A phenylalanine, set in a loop between a leucine and an arginine, was the most distinctive residue of this site. The target was an antibiotic biosynthesis monooxygenase from a Solirubrobacterales bacterium, and the binder was a 65-residue minibinder.

Target sequence: MAGGGVVHIPWYATLFRGERFEEAIQEIAPIALRYGATEYQVYRARDDQYKFLQMAQFDDKLDFERYWLGEEFVSWRSEYSSWYQVPVIYGFTDLITRGGLGREEHRSDGDQRAAVS

Starting binder: QNRELSKEEQIAVLEEMLEKAKSTPFDPKKLEPPPGFPSIAQFIRSKEDQIAFLENNIQKLKEEQ

Predicted complex (target, then binder):
């Protein structure tokens, strides 16, 4: 398959709670794998330390909906509701291309481009 | 200074920013966030937006358990 489905969930942390949000999102982001995601990433913006982007690769959108609306994520959103702004609006995209260098086989100091997944 | 502000101090900072936002004419070209804070200009198109953003943030900190 040349590409797959990628969900994008932009988050905006409550001011003064960026580090708390960074810790909290690490609890729920890996859980996507149990719902059928093939990989996940969470990024924190360099130019606005309160902006986060959660990404997860799902071949089946219904699997993402089970993750998002499931008891684990619903409980997580309720528990940490003071640490992020609402509304949270996710979107889906198709992966058009990806690339990378084999980082684990030859530790290079050069390029910091995308890692191979 | 490497010490974190307490929640009460954080709320006081935001309340000071809110008072300045209420008392200052809105000029989107003069929106400059404090160091380490987000760029408000990305989300703020009016004085009412600026006030609402700060009020919501203060409310979330006050509701934090």
């Amino acid at each position: 398959m040349a590409g797959g489905g990628v969900v994008h969930i932009p988050w905006y942390a409550t001011l003064f709670r960026g580090e708390r949000f960074e810790e909290a999102i690490q609890e729920i982001a890996p859980i996507a794998l149990r719902y059928g995601a093939t990989e996940y990433q969470v990024y924190r913006a360099r130019d606005d330390q309160y902006k986060f982007l959660q990404m997860a690769q799902f071949d089946d959108k219904l699997d993402f909906e089970r993750y998002w609306l499931g008891e684990e994520f619903v409980s997580w959103r309720s528990e940490y509701s003071s640490w992020y702004q609402v509304p949270v609006i996710y979107g889906f995209t198709d992966l058009i291309t990806r690339g990378g260098l084999g980082r684990e086989e030859h530790r290079s100091d050069g390029d910091q481009r995308a890692a191979v997944s | 200074q490497n010490r974190e502000l307490s929640k009460e101090e954080q709320i006081a900072v935001l309340e000071e920013m809110l008072e300045k936002a209420k008392s200052t004419p809105f000029d989107p070209k003069k929106l400059e966030p404090p160091p380490g804070f987000p760029s408000i200009a990305q989300f703020i198109r009016s004085k009412e937006d600026q006030i609402a953003f700060l009020e919501n943030n203060i409310q979330k900190l006050k509701e934090e358990q």

At the start, the binder's first helix lay against the target's Leu15, Phe16 and Arg17. Its second helix met Tyr12, Leu15 and Tyr50, and its third helix and tail reached from Tyr12 to the stretch between Ser81 and Gln85. All structures and effects on binding here were computational predictions, not measurements. Each mutant was built from the incumbent, the best design up to that point, and compared with it.

## Mutant 1: V13M, E32F, K47Q

Together, V13M, E32F and K47Q probably impaired binding severely, and were dropped. Only the binder's Val13, in the first helix, had held a steady contact, with the target's Phe16. A longer methionine may have fitted poorly there, but the mutant could not be docked reliably and no single mutation could be blamed.

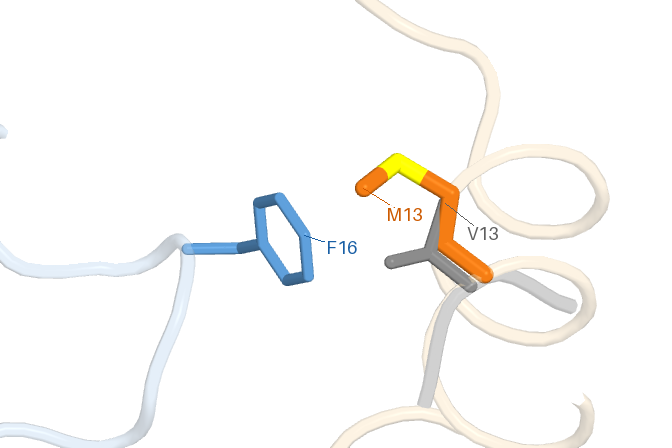
V13M overlaid on the incumbent's pose near Phe16, with the old side chain gray, the new one orange and target residues blue. These views use one predicted model apiece and draw its polar contacts as dashes; the text counts only contacts that most of the models share.

## Mutant 2: L61Y

Given L61Y, the binder was predicted to bind much worse, so the incumbent stayed. Leu61, in the third helix, had rested against the target's Thr14 and Arg17. With tyrosine the placement became uncertain, suggesting too little room for an aromatic ring.

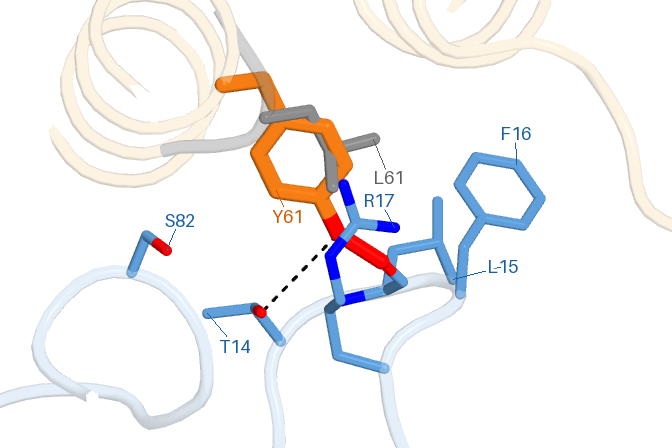
L61Y with target residues Thr14, Leu15, Phe16, Arg17 and Ser82.

## Mutant 3: Q10F

With Q10F, the modelled interaction suffered badly, and the mutation was discarded. Gln10, in the first helix, had lain against the target's Phe16 and hydrogen-bonded to Arg17. Phenylalanine could not make that bond, which may explain why no dependable complex emerged.

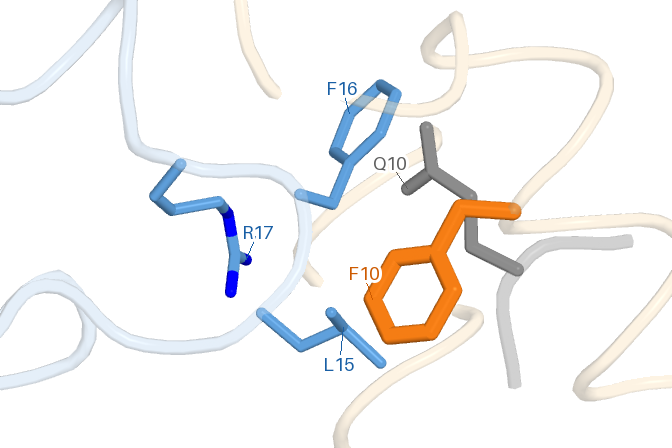
Q10F beside the target's Leu15, Phe16 and Arg17.

## Mutant 4: E4L, L61R, E64M

The predicted verdict on E4L, L61R and E64M was a greatly impaired binder, which was set aside. The binder's Glu4 had only grazed the target's Arg20, but Glu64, in the tail, had formed a salt bridge with Arg17 and a hydrogen bond to Trp83. Removing that acid while putting a positive charge at 61, beside Arg17, plausibly contributed to the loss of a defined pose.

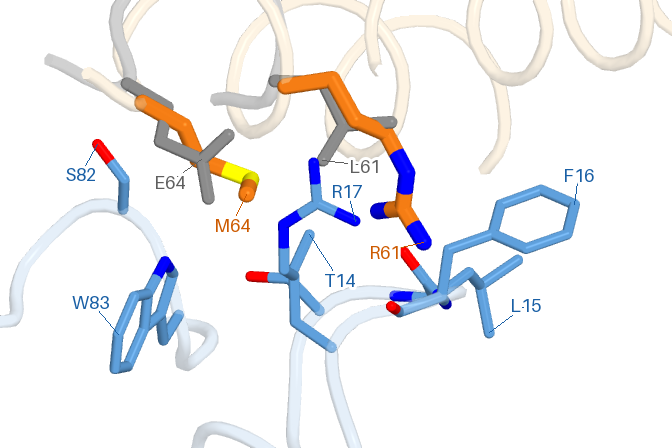
L61R and E64M overlaid on the incumbent's pose, near the target's Thr14, Arg17, Ser82 and Trp83.

## Mutant 5: Q10E, K30H, F37V

Next to the incumbent, the Q10E, K30H, F37V mutant was predicted to bind better, and it took over. Glu10 kept the contact with the target's Phe16 and turned the hydrogen bond to Arg17 into a salt bridge. In the binder's central loop, His30 stayed clear of the target, while Val37 brushed Lys51. The binder's Leu5 also gained contact with Phe16, and Glu64 paired with Arg20. Better charge matching was an attractive explanation, though Q10E was never tested alone.

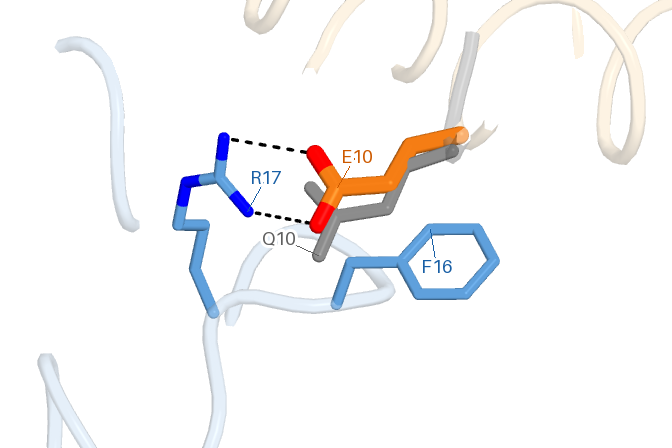
Q10E with the target's Phe16 and Arg17.

## Mutant 6: V37F, N57E, K60W

V37F, N57E and K60W probably weakened binding sharply, and were not kept. In the third helix, Asn57 had hydrogen-bonded to the target's Gln85 and Leu15 backbone, and Lys60 to the backbone of Ser81 and Tyr84. Glutamate normally cannot donate such bonds, and tryptophan is a bulky substitute for a flexible amine. Either could have unsettled the pose, as could the return to Phe37.

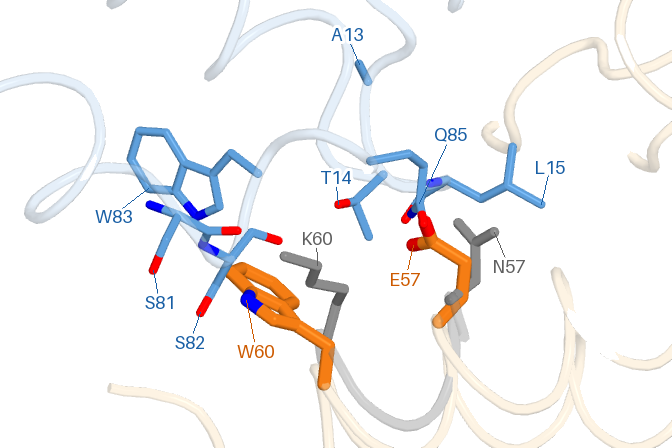
K60W and N57E overlaid on the incumbent's pose, near the target's Leu15, Ser81, Ser82 and Gln85.

## Mutant 7: K29D, P38G, K47P

With K29D, P38G and K47P, the binder was expected to bind better, and this mutant became the incumbent. None of the replaced residues had held a steady contact in the preceding design, and Asp29 and Pro47 made none. Gly38, in the second helix, formed a backbone hydrogen bond to the target's Asp48, perhaps because glycine has the backbone NH and flexibility that proline lacks.

Nearby, the binder's Pro34 met Leu15, Gly36 bonded backbone to backbone with Gln49, and Val37 settled against Tyr50, although Ile40 left Tyr12. The credit belonged to the mutations as a set.

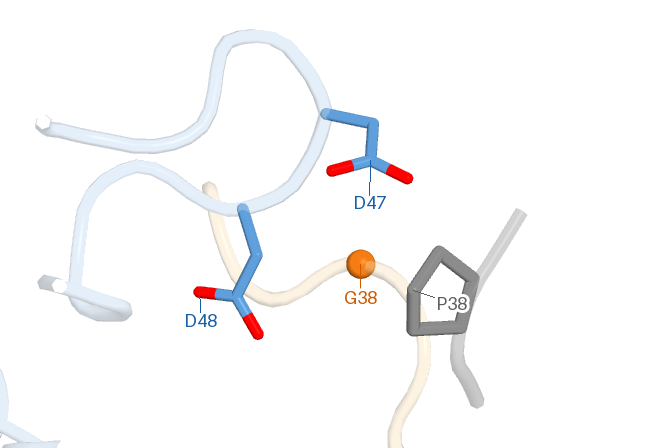
P38G near the target's Asp47 and Asp48, with the old binder overlaid on the new pose.

## Mutant 8: E10A, G38P, K60E

The computed interaction suffered heavily with E10A, G38P and K60E, which were rejected. Alanine could not replace Glu10's salt bridge to the target's Arg17, and proline lacked Gly38's backbone NH beside Asp48. Glu60 put a negative charge where lysine had bonded to the target's backbone. The pose was unresolved, leaving each mutation's share unknown.

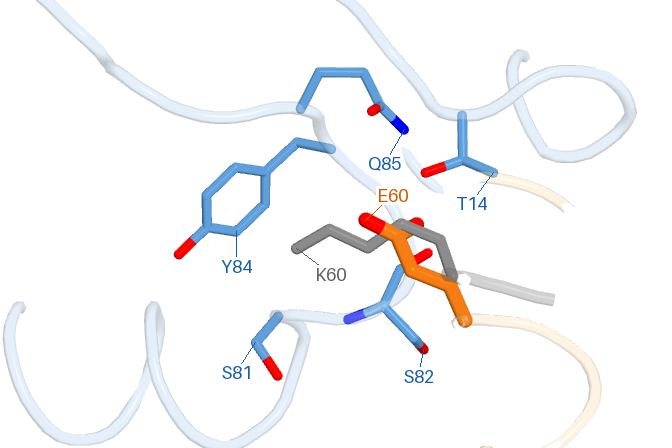
K60E overlaid on the incumbent's pose, near the target's Thr14, Ser81, Ser82, Tyr84 and Gln85.

## Mutant 9: L61W

For L61W, the computed verdict was a far weaker binder, and Leu61 was retained. Tryptophan replaced leucine's contacts with the target's Thr14 and Arg17 with no trustworthy arrangement. As with tyrosine, the ring was probably too large for this spot.

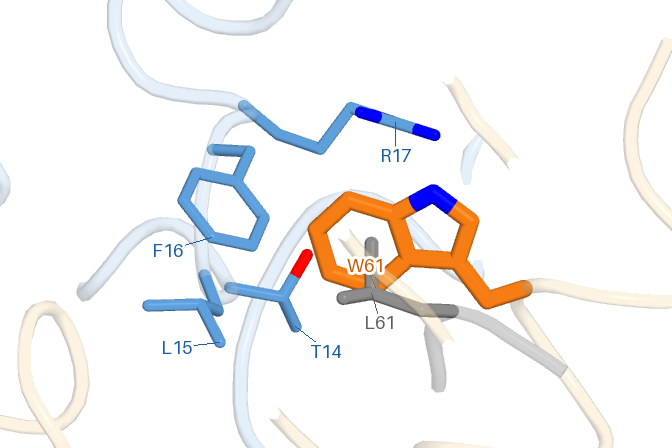
L61W with the target's Thr14, Leu15, Phe16 and Arg17.

## Mutant 10: K60F

Compared with the incumbent, K60F was predicted to bind far worse, and it went no further. Phe60 still touched the target's Thr14 and Ser82 and added Gln85, but lysine's hydrogen bonds to the Ser81 and Tyr84 backbone were gone. Elsewhere, the binder's Pro35 gained a backbone bond to Tyr50 and Phe43 left Tyr12. This single change suggested that nonpolar contact could not stand in for the lysine's amine.

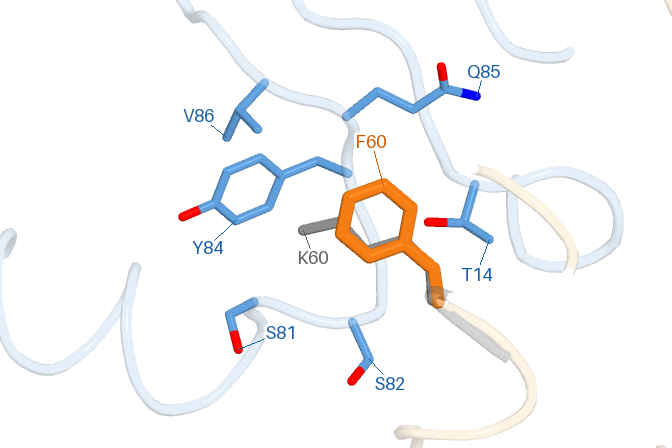
K60F among the target's Thr14, Ser81, Ser82, Tyr84, Gln85 and Val86.

## Mutant 11: L5M, G38D, S39N

L5M, G38D and S39N probably did great harm to binding, and were abandoned. The binder's Leu5 had touched the target's Phe16, while Gly38 and Ser39 had sat by Asp47 and Asp48. An aspartate facing those acids might have been repelled, but no credible complex was available to check this.

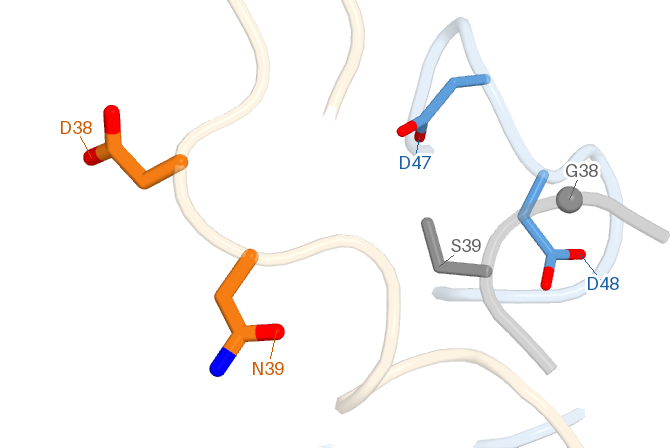
G38D and S39N overlaid on the incumbent's pose, beside the target's Asp47 and Asp48.

## Mutant 12: E10I, V37R, N57L

Given E10I, V37R and N57L, the binder was expected to bind much worse, so nothing changed. Isoleucine and leucine could not reproduce the polar bonds from Glu10 to the target's Arg17 or from Asn57 to Leu15 and Gln85. Arginine also put a long, charged chain where Val37 had met Tyr50. Any of these might have explained the uncertain docking.

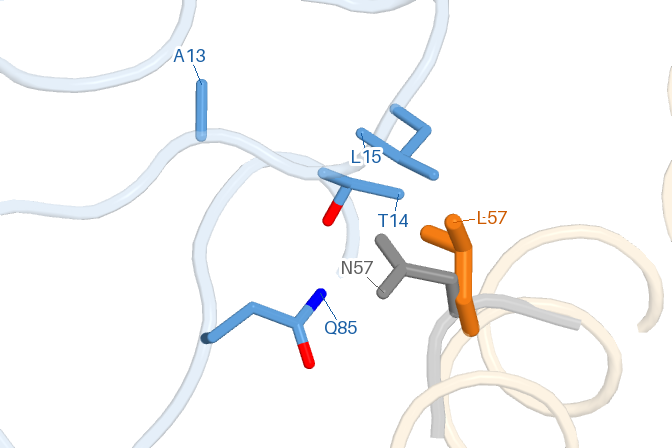
N57L overlaid on the incumbent's pose, near the target's Ala13, Thr14, Leu15 and Gln85.

## Mutant 13: E10W, S39R, K60N

Under E10W, S39R and K60N, the predicted interaction deteriorated greatly, and the incumbent stood. Trp10 removed the acid facing the target's Arg17, and Asn60 was perhaps too short to reach the Ser81 and Tyr84 backbone. Arg39 might have suited Asp47 and Asp48, but without a reliable pose its effect could not be separated.

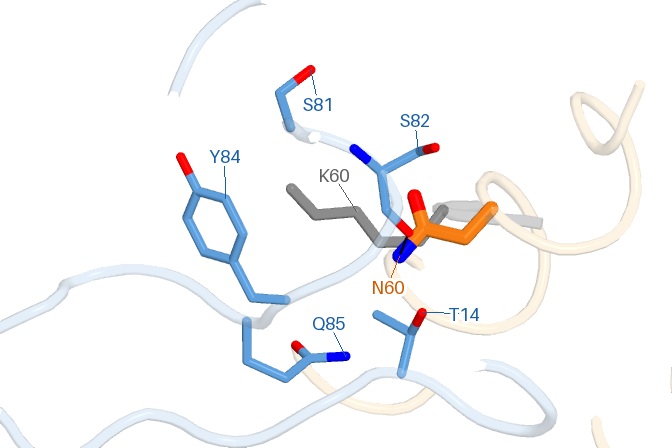
K60N with the target's Thr14, Ser81, Ser82, Tyr84 and Gln85.

## Mutant 14: P33L

The predicted verdict on P33L was a greatly improved binder, which became the incumbent. Neither proline nor leucine at this loop position made steady contact with the target. Further along, however, the binder's Ser39 gained a hydrogen bond to Lys51, and Ile40 met Tyr12 and bonded through its backbone to Asp48, while Phe43 left Tyr12. The effect seemed indirect: removing a rigid proline may have let the second helix seat better.

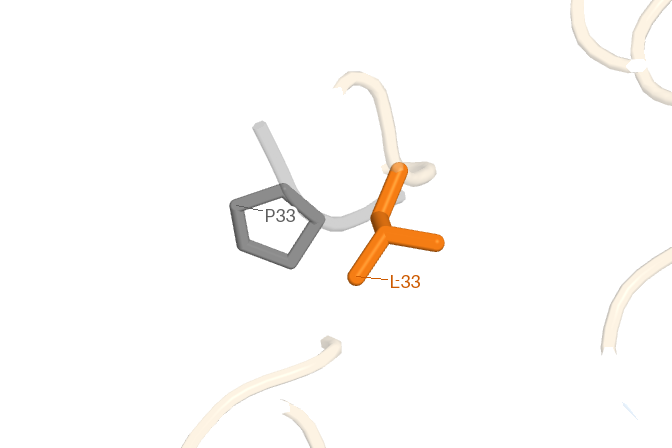
P33L, with no target residue close enough to be drawn.

## Mutant 15: V13Y, L14Q, N57K

Beside the incumbent, the V13Y, L14Q, N57K mutant bound far worse in the prediction, and was discarded. The binder's Val13 and Leu14 had formed a nonpolar patch against the target's Leu15 and Phe16. Added bulk and polarity there, along with a long lysine in place of Asn57's compact amide, were all possible reasons that no convincing complex formed.

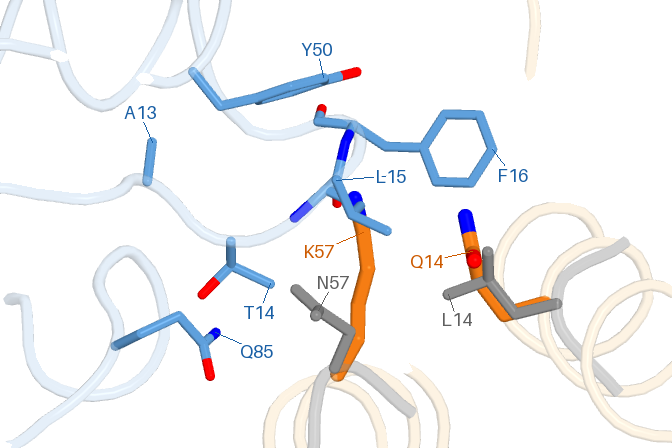
N57K and L14Q overlaid on the incumbent's pose, near the target's Leu15, Phe16, Tyr50 and Gln85.

## Mutant 16: N57Y, K60S, E64Q

N57Y, K60S and E64Q probably impaired binding greatly, and were not carried forward. Tyrosine was much larger than the asparagine that had bonded to the target's Leu15 and Gln85, and serine much shorter than Lys60. Gln64 lacked the charge for salt bridges with Arg17 and Arg20. The docking was unreliable, and the individual effects remained unknown.

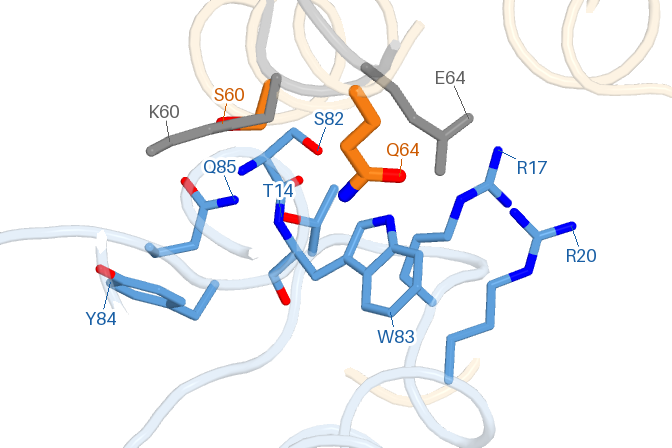
K60S and E64Q overlaid on the incumbent's pose, near the target's Arg17, Arg20, Ser82, Trp83 and Tyr84.

## Mutant 17: I40W

With I40W, the binder was predicted to bind much worse, and Ile40 stayed. In the second helix, Trp40 kept contact with the target's Tyr12 and reached Gln85, but lost the backbone bond to Asp48. The bonds from the binder's Gly36 to Gln49, Gly38 to Asp48 and Ser39 to Lys51 also disappeared, although Ser39 gained one to Asp48. The large ring probably nudged this segment out of register.

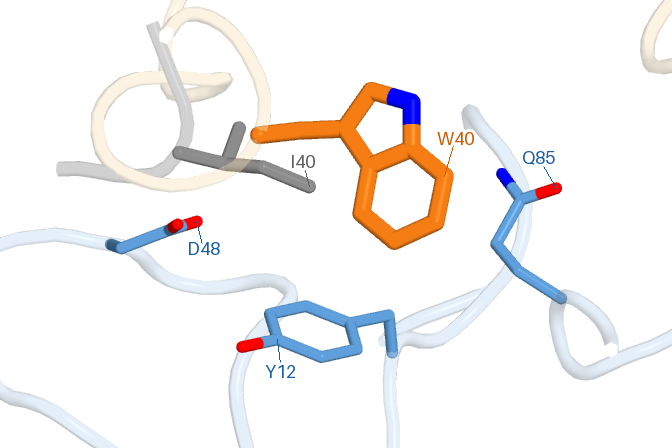
I40W with the target's Tyr12, Asp48 and Gln85.

## What the predictions favored

The best design was mutant 14, carrying Q10E, K29D, K30H, P33L, F37V, P38G and K47P. Its interface was confidently modelled, and it was predicted to bind far better than the start.

Final binder: QNRELSKEEEIAVLEEMLEKAKSTPFDPDHLELPPGVGSIAQFIRSPEDQIAFLENNIQKLKEEQ

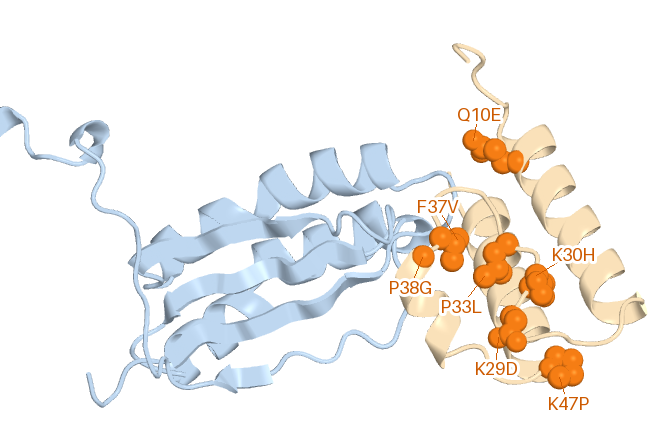
The final complex, with the target pale blue, the binder pale orange and side chains that differ from the start as orange spheres.

The predictions favored nonpolar cover for the target's Tyr12, Leu15 and Phe16, supplied by the binder's Val13, Leu14, Pro34, Ile40 and Phe53. Around it they favored acids at 10 and 64 facing Arg17, the latter also reaching Arg20, a compact amide at 57 for Gln85 and the Leu15 backbone, and lysine at 60 for the Ser81 and Tyr84 backbone. The target's stretch from Asp47 to Lys51 was best met by the small Gly36, Val37, Gly38 and Ser39, largely through backbone hydrogen bonds, with leucine preferred over proline at 33.

The clearest thing to avoid was aromatic bulk at binder positions 10, 40, 60 and 61, where single mutations were each predicted to do great harm. Replacing Asn57 or Glu64, or putting an acid at 38, also looked unfavorable, though that evidence came only from combined mutations.